Fitting a minibinder to a ribosomal subunit interface protein

How does a small helical protein cover an oily patch while satisfying the polar and charged groups around it? That is the problem at this site on a ribosomal subunit interface protein from Burkholderiaceae, where leucine, methionine and aromatic rings lie close to acidic loops. Shielding nonpolar side chains from water generally pays, but burying a polar group without a partner is costly.

The target sequence: MKPPYELVFQGMPRSDALEAAAARHVSRLDRFRQDISHCRINVVLDEKHDHQGKPFNIRIEVTIPGHQLVSSKERDEDAYVALRNAFSNVTRMLEDTGRKQRGRGKRHDERSAAPATRSDAHE

The starting binder, 63 residues long: SRAEALIRLYPSDIRFFINLIREYEEAGDEEGAEEARMLLRRRIRRFIAFLREVREERRRANQ

The two are predicted to dock like this:
């Protein structure tokens, strides 16, 4: 990934271990797709949502040419599980984008990108 | 609670660093292994300090 990724901790102090774990996940992602221009990761500790016992949430935003992909719903009692699952989601989304490019050769305003781009207009 | 969630994160952080050290050692990357050992020691020190803080907060709440 040419530009550095961004990592933000919310509701908890910065963790060297989770930071190193995230860096390793990003490195694997960058090997998988070299055209990623931006990656932002939010590690959120929020103990008050309705899935008690799963306080860690991981949000990942990834930008590639023509697309912005967001995984925002992964949570777990173990932050490392939530982190791994969030990156697994992003990898799947990237695979879907690559499959569509090979399988059709037409516009890419498909399902995986449309909701994120339509819903971010300040509302 | 927030404190309980952070306390439970500690074993996972330790496990991560132990595995990272092992990976660097198996790859023959001595610099990586030593850096990971330093980070592990720092994590342990910060956890002890954190537990001390939690104990202080509980003491104040009981007064």
């Amino acid at each position: 990934m040419k530009p550095p990724y961004e990592l933000v901790f919310q509701g908890m102090p910065r963790s060297d271990a989770l930071e190193a774990a995230a860096a390793r996940h990003v490195s694997r992602l960058d090997r998988f797709r070299q055209d990623i221009s931006h990656c932002r990761i939010n590690v959120v500790l929020d103990e008050k949502h309705d899935h008690q016992g799963k306080p860690f949430n991981i949000r990942i935003e990834v930008t590639i040419p023509g697309h912005q992909l967001v995984s925002s719903k992964e949570r777990d009692e173990d932050a490392y599980v939530a982190l791994r699952n969030a990156f697994s989601n992003v990898t799947r989304m990237l695979e879907d984008t690559g499959r569509k490019q090979r399988g059709r050769g037409k516009r890419h305003d498909e399902r995986s990108a449309a909701p994120a781009t339509r819903s971010d207009a300040h509302e | 609670s927030r404190a309980e969630a952070l306390i439970r994160l500690y074993p996972s952080d330790i496990r991560f660093f132990i595995n990272l050290i092992r990976e660097y050692e198996e790859a023959g990357d001595e610099e990586g292994a030593e850096e990971a050992r330093m980070l592990l020691r720092r994590r342990i020190r910060r956890f002890i300090a954190f537990l001390r803080e939690v104990r202080e907060e509980r003491r104040r709440a009981n007064q």

Every structure and every effect on binding described here comes from computation, not from experiment. The binder starts with its first helix lying along the site, while arginines on its second helix reach the target's D16. Each round tests a mutation in the best design so far.

Round 1 tries L9F in the first helix, where leucine rests against the target's L18, F56 and Y80. With L9F, the binder is expected to bind more tightly, and the mutation is kept. The ring retains target L18 and F56, leaves Y80 and reaches M12, S15 and A79, probably filling this largely nonpolar pocket more completely. Binder D13 and R43 also pick up target S15, while binder R46 loses its salt bridge to target D16.

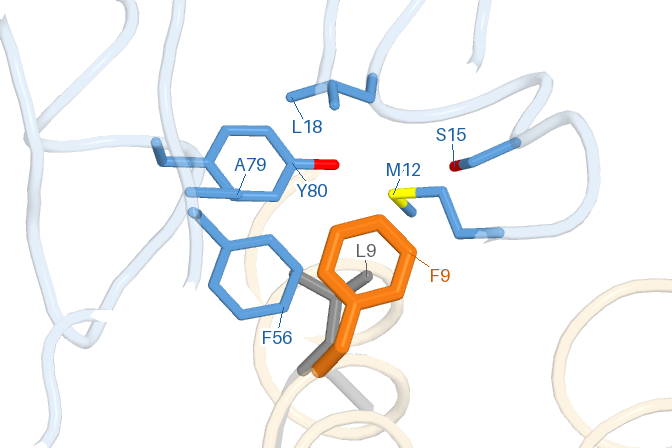
L9F among target M12, L18, F56 and Y80, with the old side chain in gray, the new one in orange and target residues in blue. Only one of the repeated predictions is pictured each time, with dashes for its possible hydrogen bonds; the text counts only contacts that most of the models share.

Round 2 tests F16Y, adding a hydroxyl to a first-helix ring that touches target A17, A20, A21, R24 and Y80. In the prediction, F16Y seems strongly unfavorable to binding, so phenylalanine stays. No reliable bound arrangement emerges. Perhaps the hydroxyl finds no partner on this alanine-rich surface.

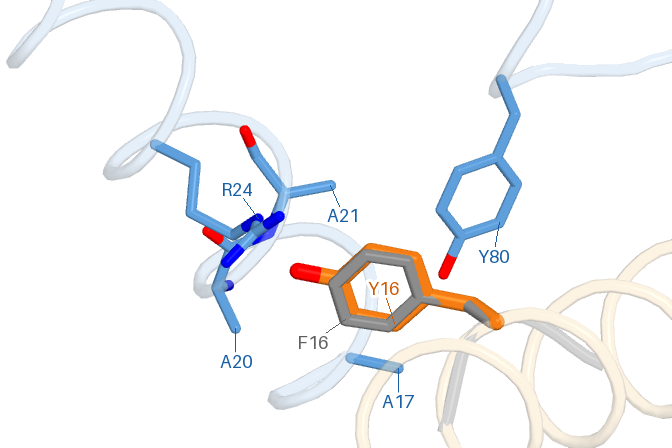
F16Y laid onto the earlier design's pose, beside target A17, A20, A21, R24 and Y80.

Round 3 brings D13G. This first-helix aspartate hydrogen-bonds to target S15 and Y80 and sits against A17 and Y80. Against the target, D13G makes for a much worse predicted binder and is dropped. The variant cannot be placed with confidence. Glycine has no side chain to make those bonds, and may also loosen the helix.

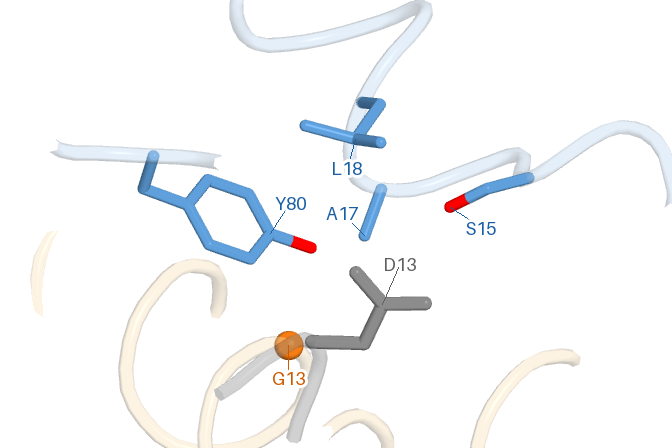
D13G with target S15, A17, L18 and Y80.

Round 4 tries A5T, early in the first helix, where alanine meets target L45, P55 and F56. With A5T, the binder is expected to bind far less tightly, so alanine remains. Threonine keeps those neighbors and adds a hydrogen bond to target E47, while binder F16 loses touch with target R24. These modest shifts do not explain so large a drop.

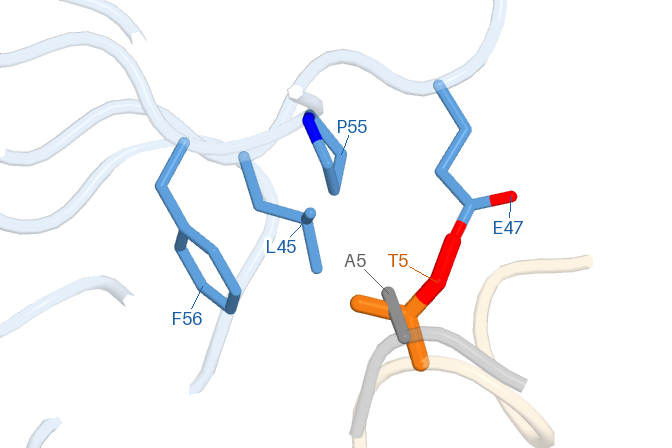
A5T beside target L45, E47, P55 and F56.

Round 5 makes L20M, farther along the same helix, where leucine only grazes target R24. The mutation appears highly unfavorable to modelled binding and is set aside. Methionine just brushes target A20 and R24, so the contacts offer no clear cause.

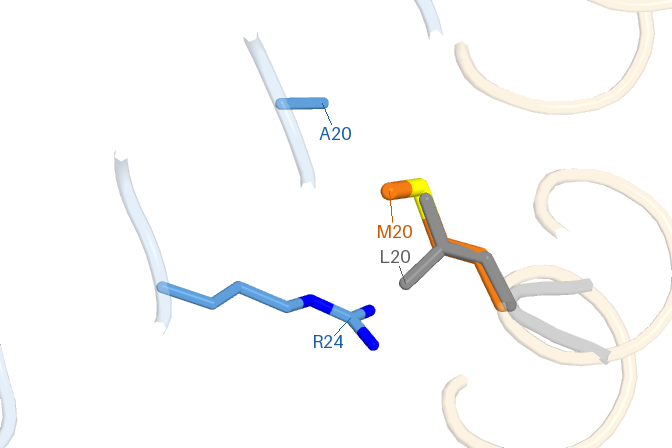
L20M near target A20 and R24.

Round 6 moves to the second helix with R43E. The arginine lies against target S15 and forms a salt bridge with target D16. R43E makes for a much worse binder in the prediction, and arginine is retained. Glutamate hardly reaches S15, and binder R46 now pairs with D16. A likely cause is that an acid next to the target's aspartate turns attraction into repulsion.

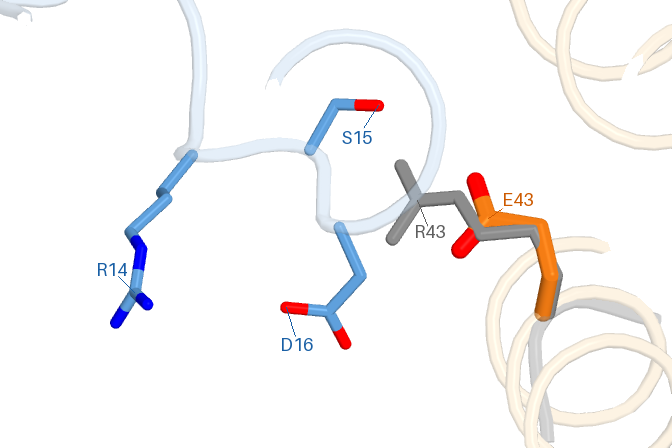
R43E facing target R14, S15 and D16.

Round 7 tests D13E, lengthening the acid that hydrogen-bonds to target S15 and Y80. With D13E, binding is expected to be far weaker, and the mutation is discarded. The model finds no dependable pose. Since the charge is unchanged, the exact reach of the side chain probably matters.

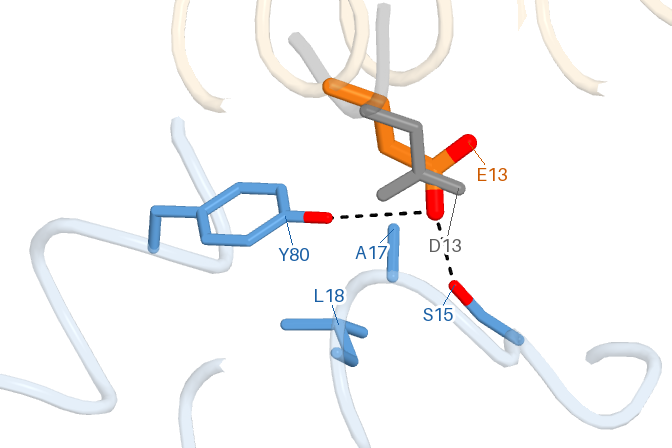
D13E with target S15, A17, L18 and Y80.

Round 8 tries D13R, placing a long, positive side chain at that same contact with target S15, A17 and Y80. It seems that D13R is very unfavorable to predicted binding, so it is not kept. The binder's placement is uncertain. Arginine presumably neither fits the space nor accepts hydrogen bonds as aspartate does.

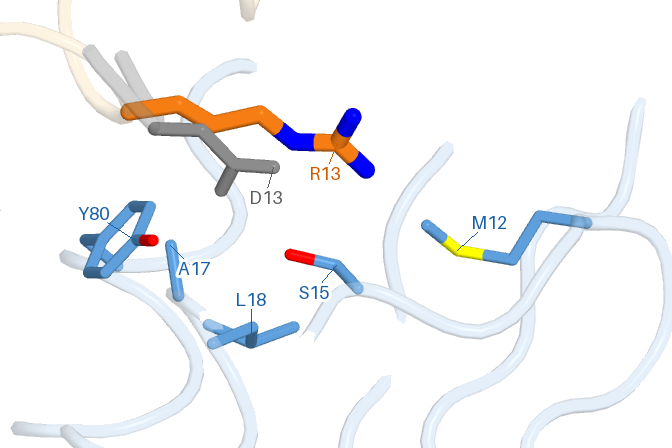
D13R laid onto the earlier design's pose, among target M12, S15, A17, L18 and Y80.

Round 9 introduces R15H at a first-helix position that has no consistent contact with the target in this design. R15H makes for a worse computed binder, so arginine stays. Histidine makes no lasting contact either, leaving the loss unexplained.

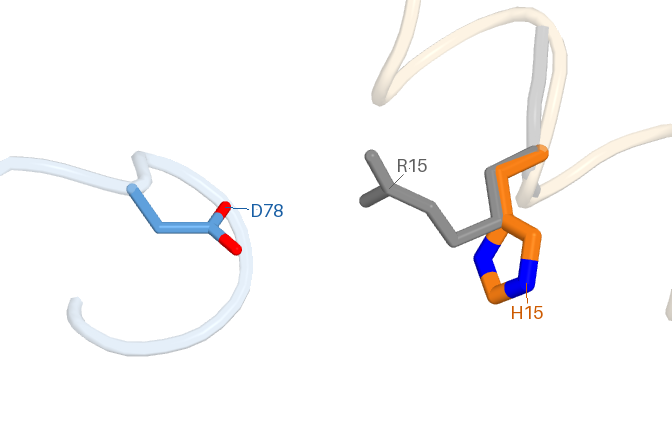
R15H shown with target D78.

Round 10 tests D13I, offering a branched hydrocarbon where aspartate meets target S15, A17 and Y80. With D13I, the binder is expected to hold on much less tightly, and aspartate remains. No convincing complex is predicted. Isoleucine would leave the two target hydroxyls without their partner, which suggests that nonpolar contact cannot replace well-placed hydrogen bonds here.

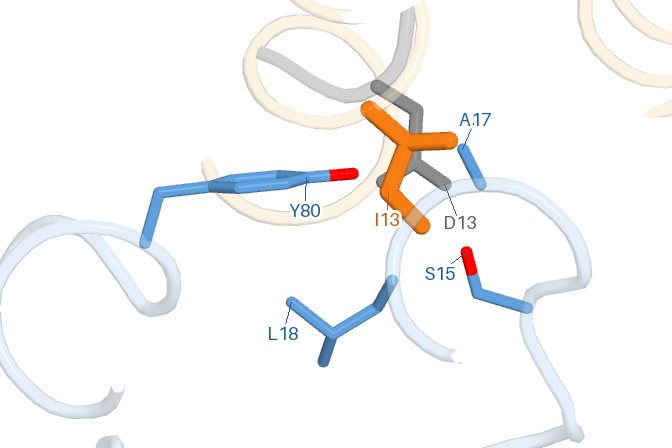
D13I laid onto the earlier design's pose, beside target S15, A17, L18 and Y80.

Round 11 makes A5F, enlarging the alanine that nestles against target L45, P55 and F56. This looks sharply unfavorable to computed binding and is rejected. The variant has no well-defined bound position, plausibly because the ring is too large for the gap between helix and target.

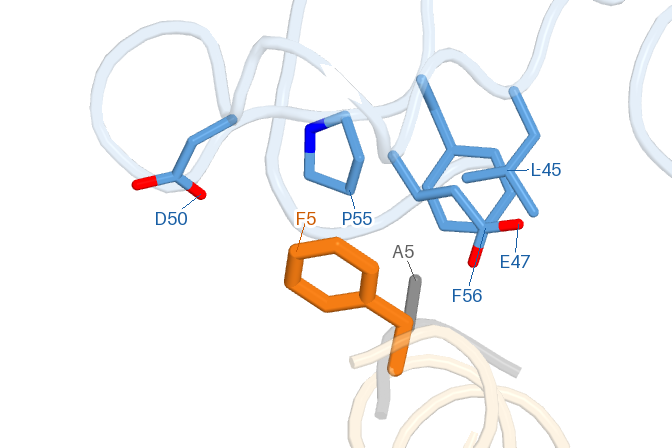
A5F among target L45, E47, D50, P55 and F56.

Round 12 tries F17L in the first helix, where the ring lies against target D16 and A17. Against the target, F17L makes for a better predicted binder, and it is carried forward alongside L9F. Leucine touches only A17. Elsewhere, binder R8 gains a salt bridge to target E77 and binder L39 meets target D16, while binder F16 leaves target R24. The smaller side chain may let both helices settle more comfortably.

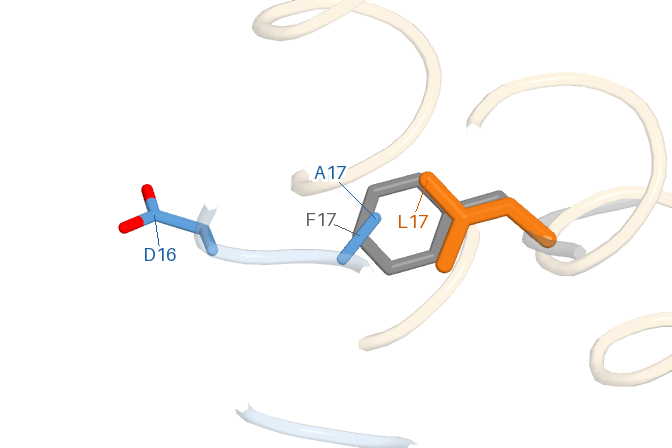
F17L next to target D16 and A17.

Round 13 tests F9W on this updated design, where phenylalanine contacts target M12, S15, L18, F56 and A79. With F9W, the binder is expected to bind less tightly, so phenylalanine stays. Tryptophan trades target A79 for P13, and the bridge from binder R8 to target E77 disappears. The larger ring probably sits less neatly in the pocket.

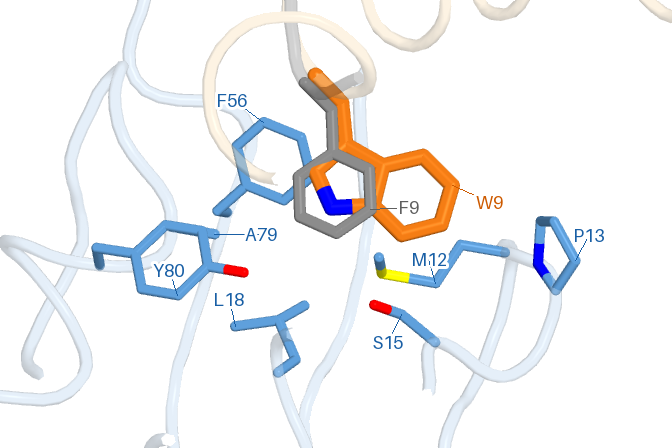
F9W among target M12, P13, L18, F56 and A79.

Round 14 returns to A5T, now with F17L present and the alanine touching target L45 and F56. In the best design so far, A5T seems roughly inconsequential for predicted binding, and it is not adopted. Threonine adds contact with target P55 and a hydrogen bond to target E47, while binder R8 loses target E77. Its own contacts match those of round 4, so its cost apparently depends on the rest of the binder.

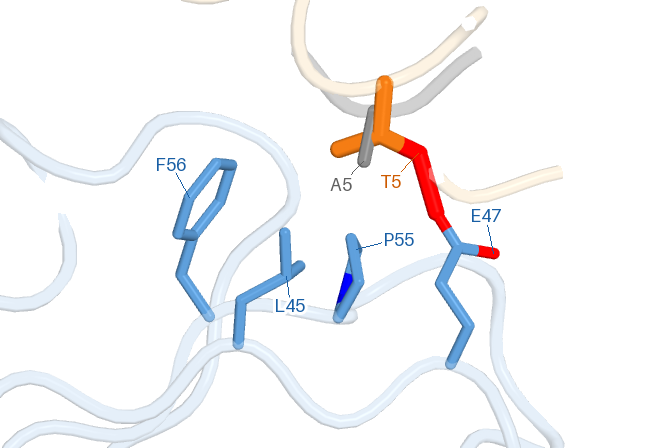
A5T in the design carrying F17L, beside target L45, E47, P55 and F56.

Round 15 makes F9I, replacing the ring that spans target M12, S15, L18, F56 and A79. F9I makes for a far worse modelled binder and is dropped. Isoleucine reaches only F56, although binder L6 gains target M12. Together with leucine and tryptophan, this suggests a pocket best matched by phenylalanine's size and flat shape.

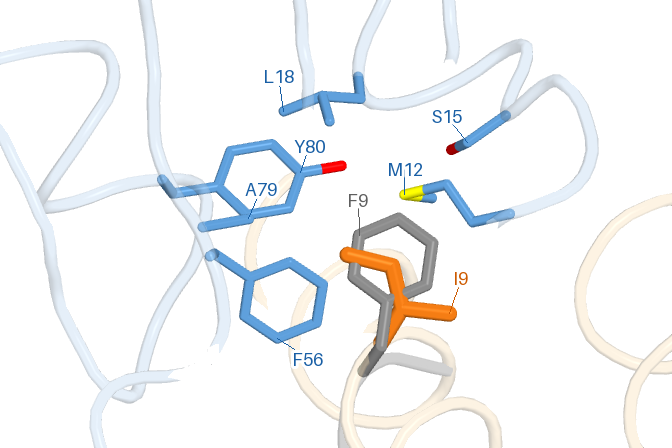
F9I among target M12, S15, L18, F56 and A79.

Round 16 tries F16R, putting a charge where the binder's ring covers target A17, A20, A21 and Y80. With F16R, binding is expected to be much weaker, and the ring is retained. No trustworthy pose is found. As with tyrosine, the likely difficulty is a polar group on a mostly nonpolar surface, and nearby target R24 may add repulsion.

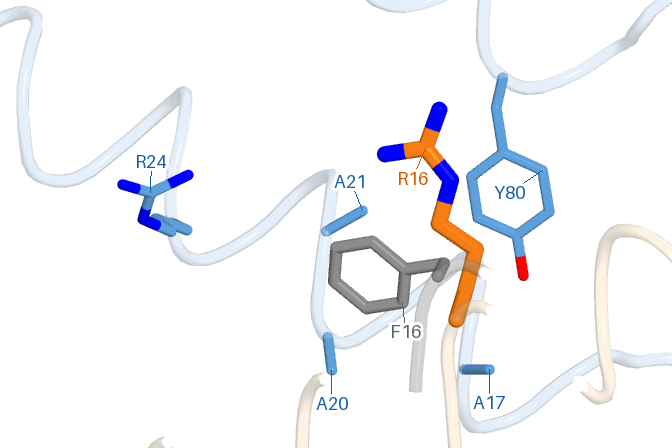
F16R with target A17, A20, A21, R24 and Y80.

Round 17 tests L6P, at a first-helix leucine that leans on target P13 and L45. It seems that L6P is deeply unfavorable to predicted binding, so leucine remains. How this variant would sit is unresolved. Proline lacks the backbone hydrogen that helps hold a helix together, so it may distort this segment as well as remove leucine's contacts.

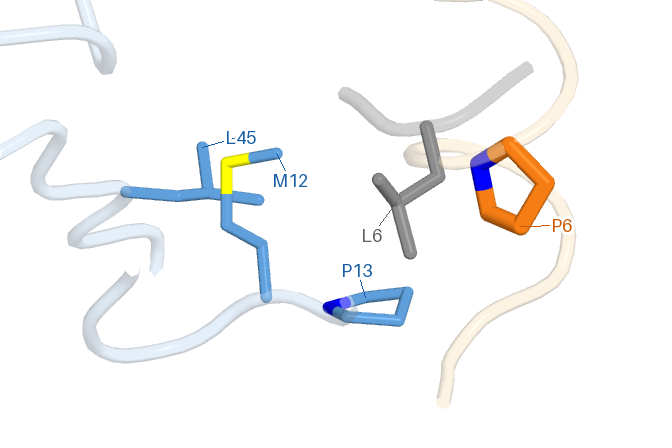
L6P near target M12, P13 and L45.

The best design overall is L9F+F17L, with a confidently modelled interface and far better predicted binding than the start.

Its sequence: SRAEALIRFYPSDIRFLINLIREYEEAGDEEGAEEARMLLRRRIRRFIAFLREVREERRRANQ

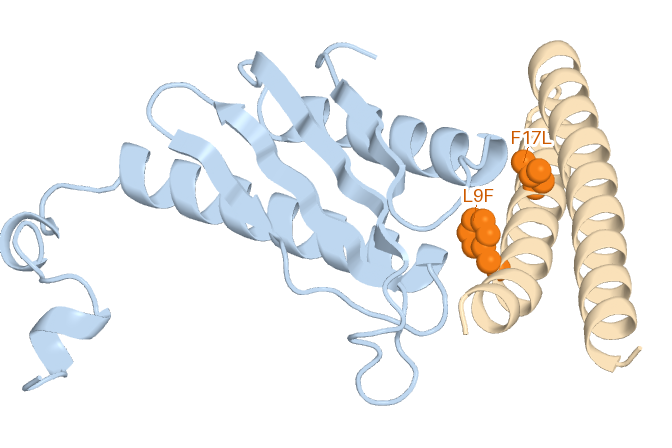
The whole final complex, with the target in pale blue, the binder in pale orange and the side chains of L9F+F17L as orange spheres.

For this target, the predictions favor an unbroken first helix with a closely fitted nonpolar face. Binder position 9 does best with phenylalanine in the pocket formed by target M12, L18, F56 and A79. Binder position 16 favors phenylalanine over the target's alanine-rich helix, and position 17 prefers leucine to phenylalanine. A small residue at binder position 5 and leucines at 6 and 20 complete the face. In its midst, binder position 13 calls for aspartate, whose hydrogen bonds to target S15 and Y80 seem to depend on both its length and its chemistry.

Around the edge, the favored design pairs opposite charges: binder R8, R15 and R42 with target E77, D78 and D16 respectively, and binder E23 with target R24. Binder position 43 also does better with arginine than with an acid. The predictions argue against a bulky ring at binder position 5, proline at 6, isoleucine or tryptophan at 9, any tested substitute for aspartate at 13, and a polar tip at 16.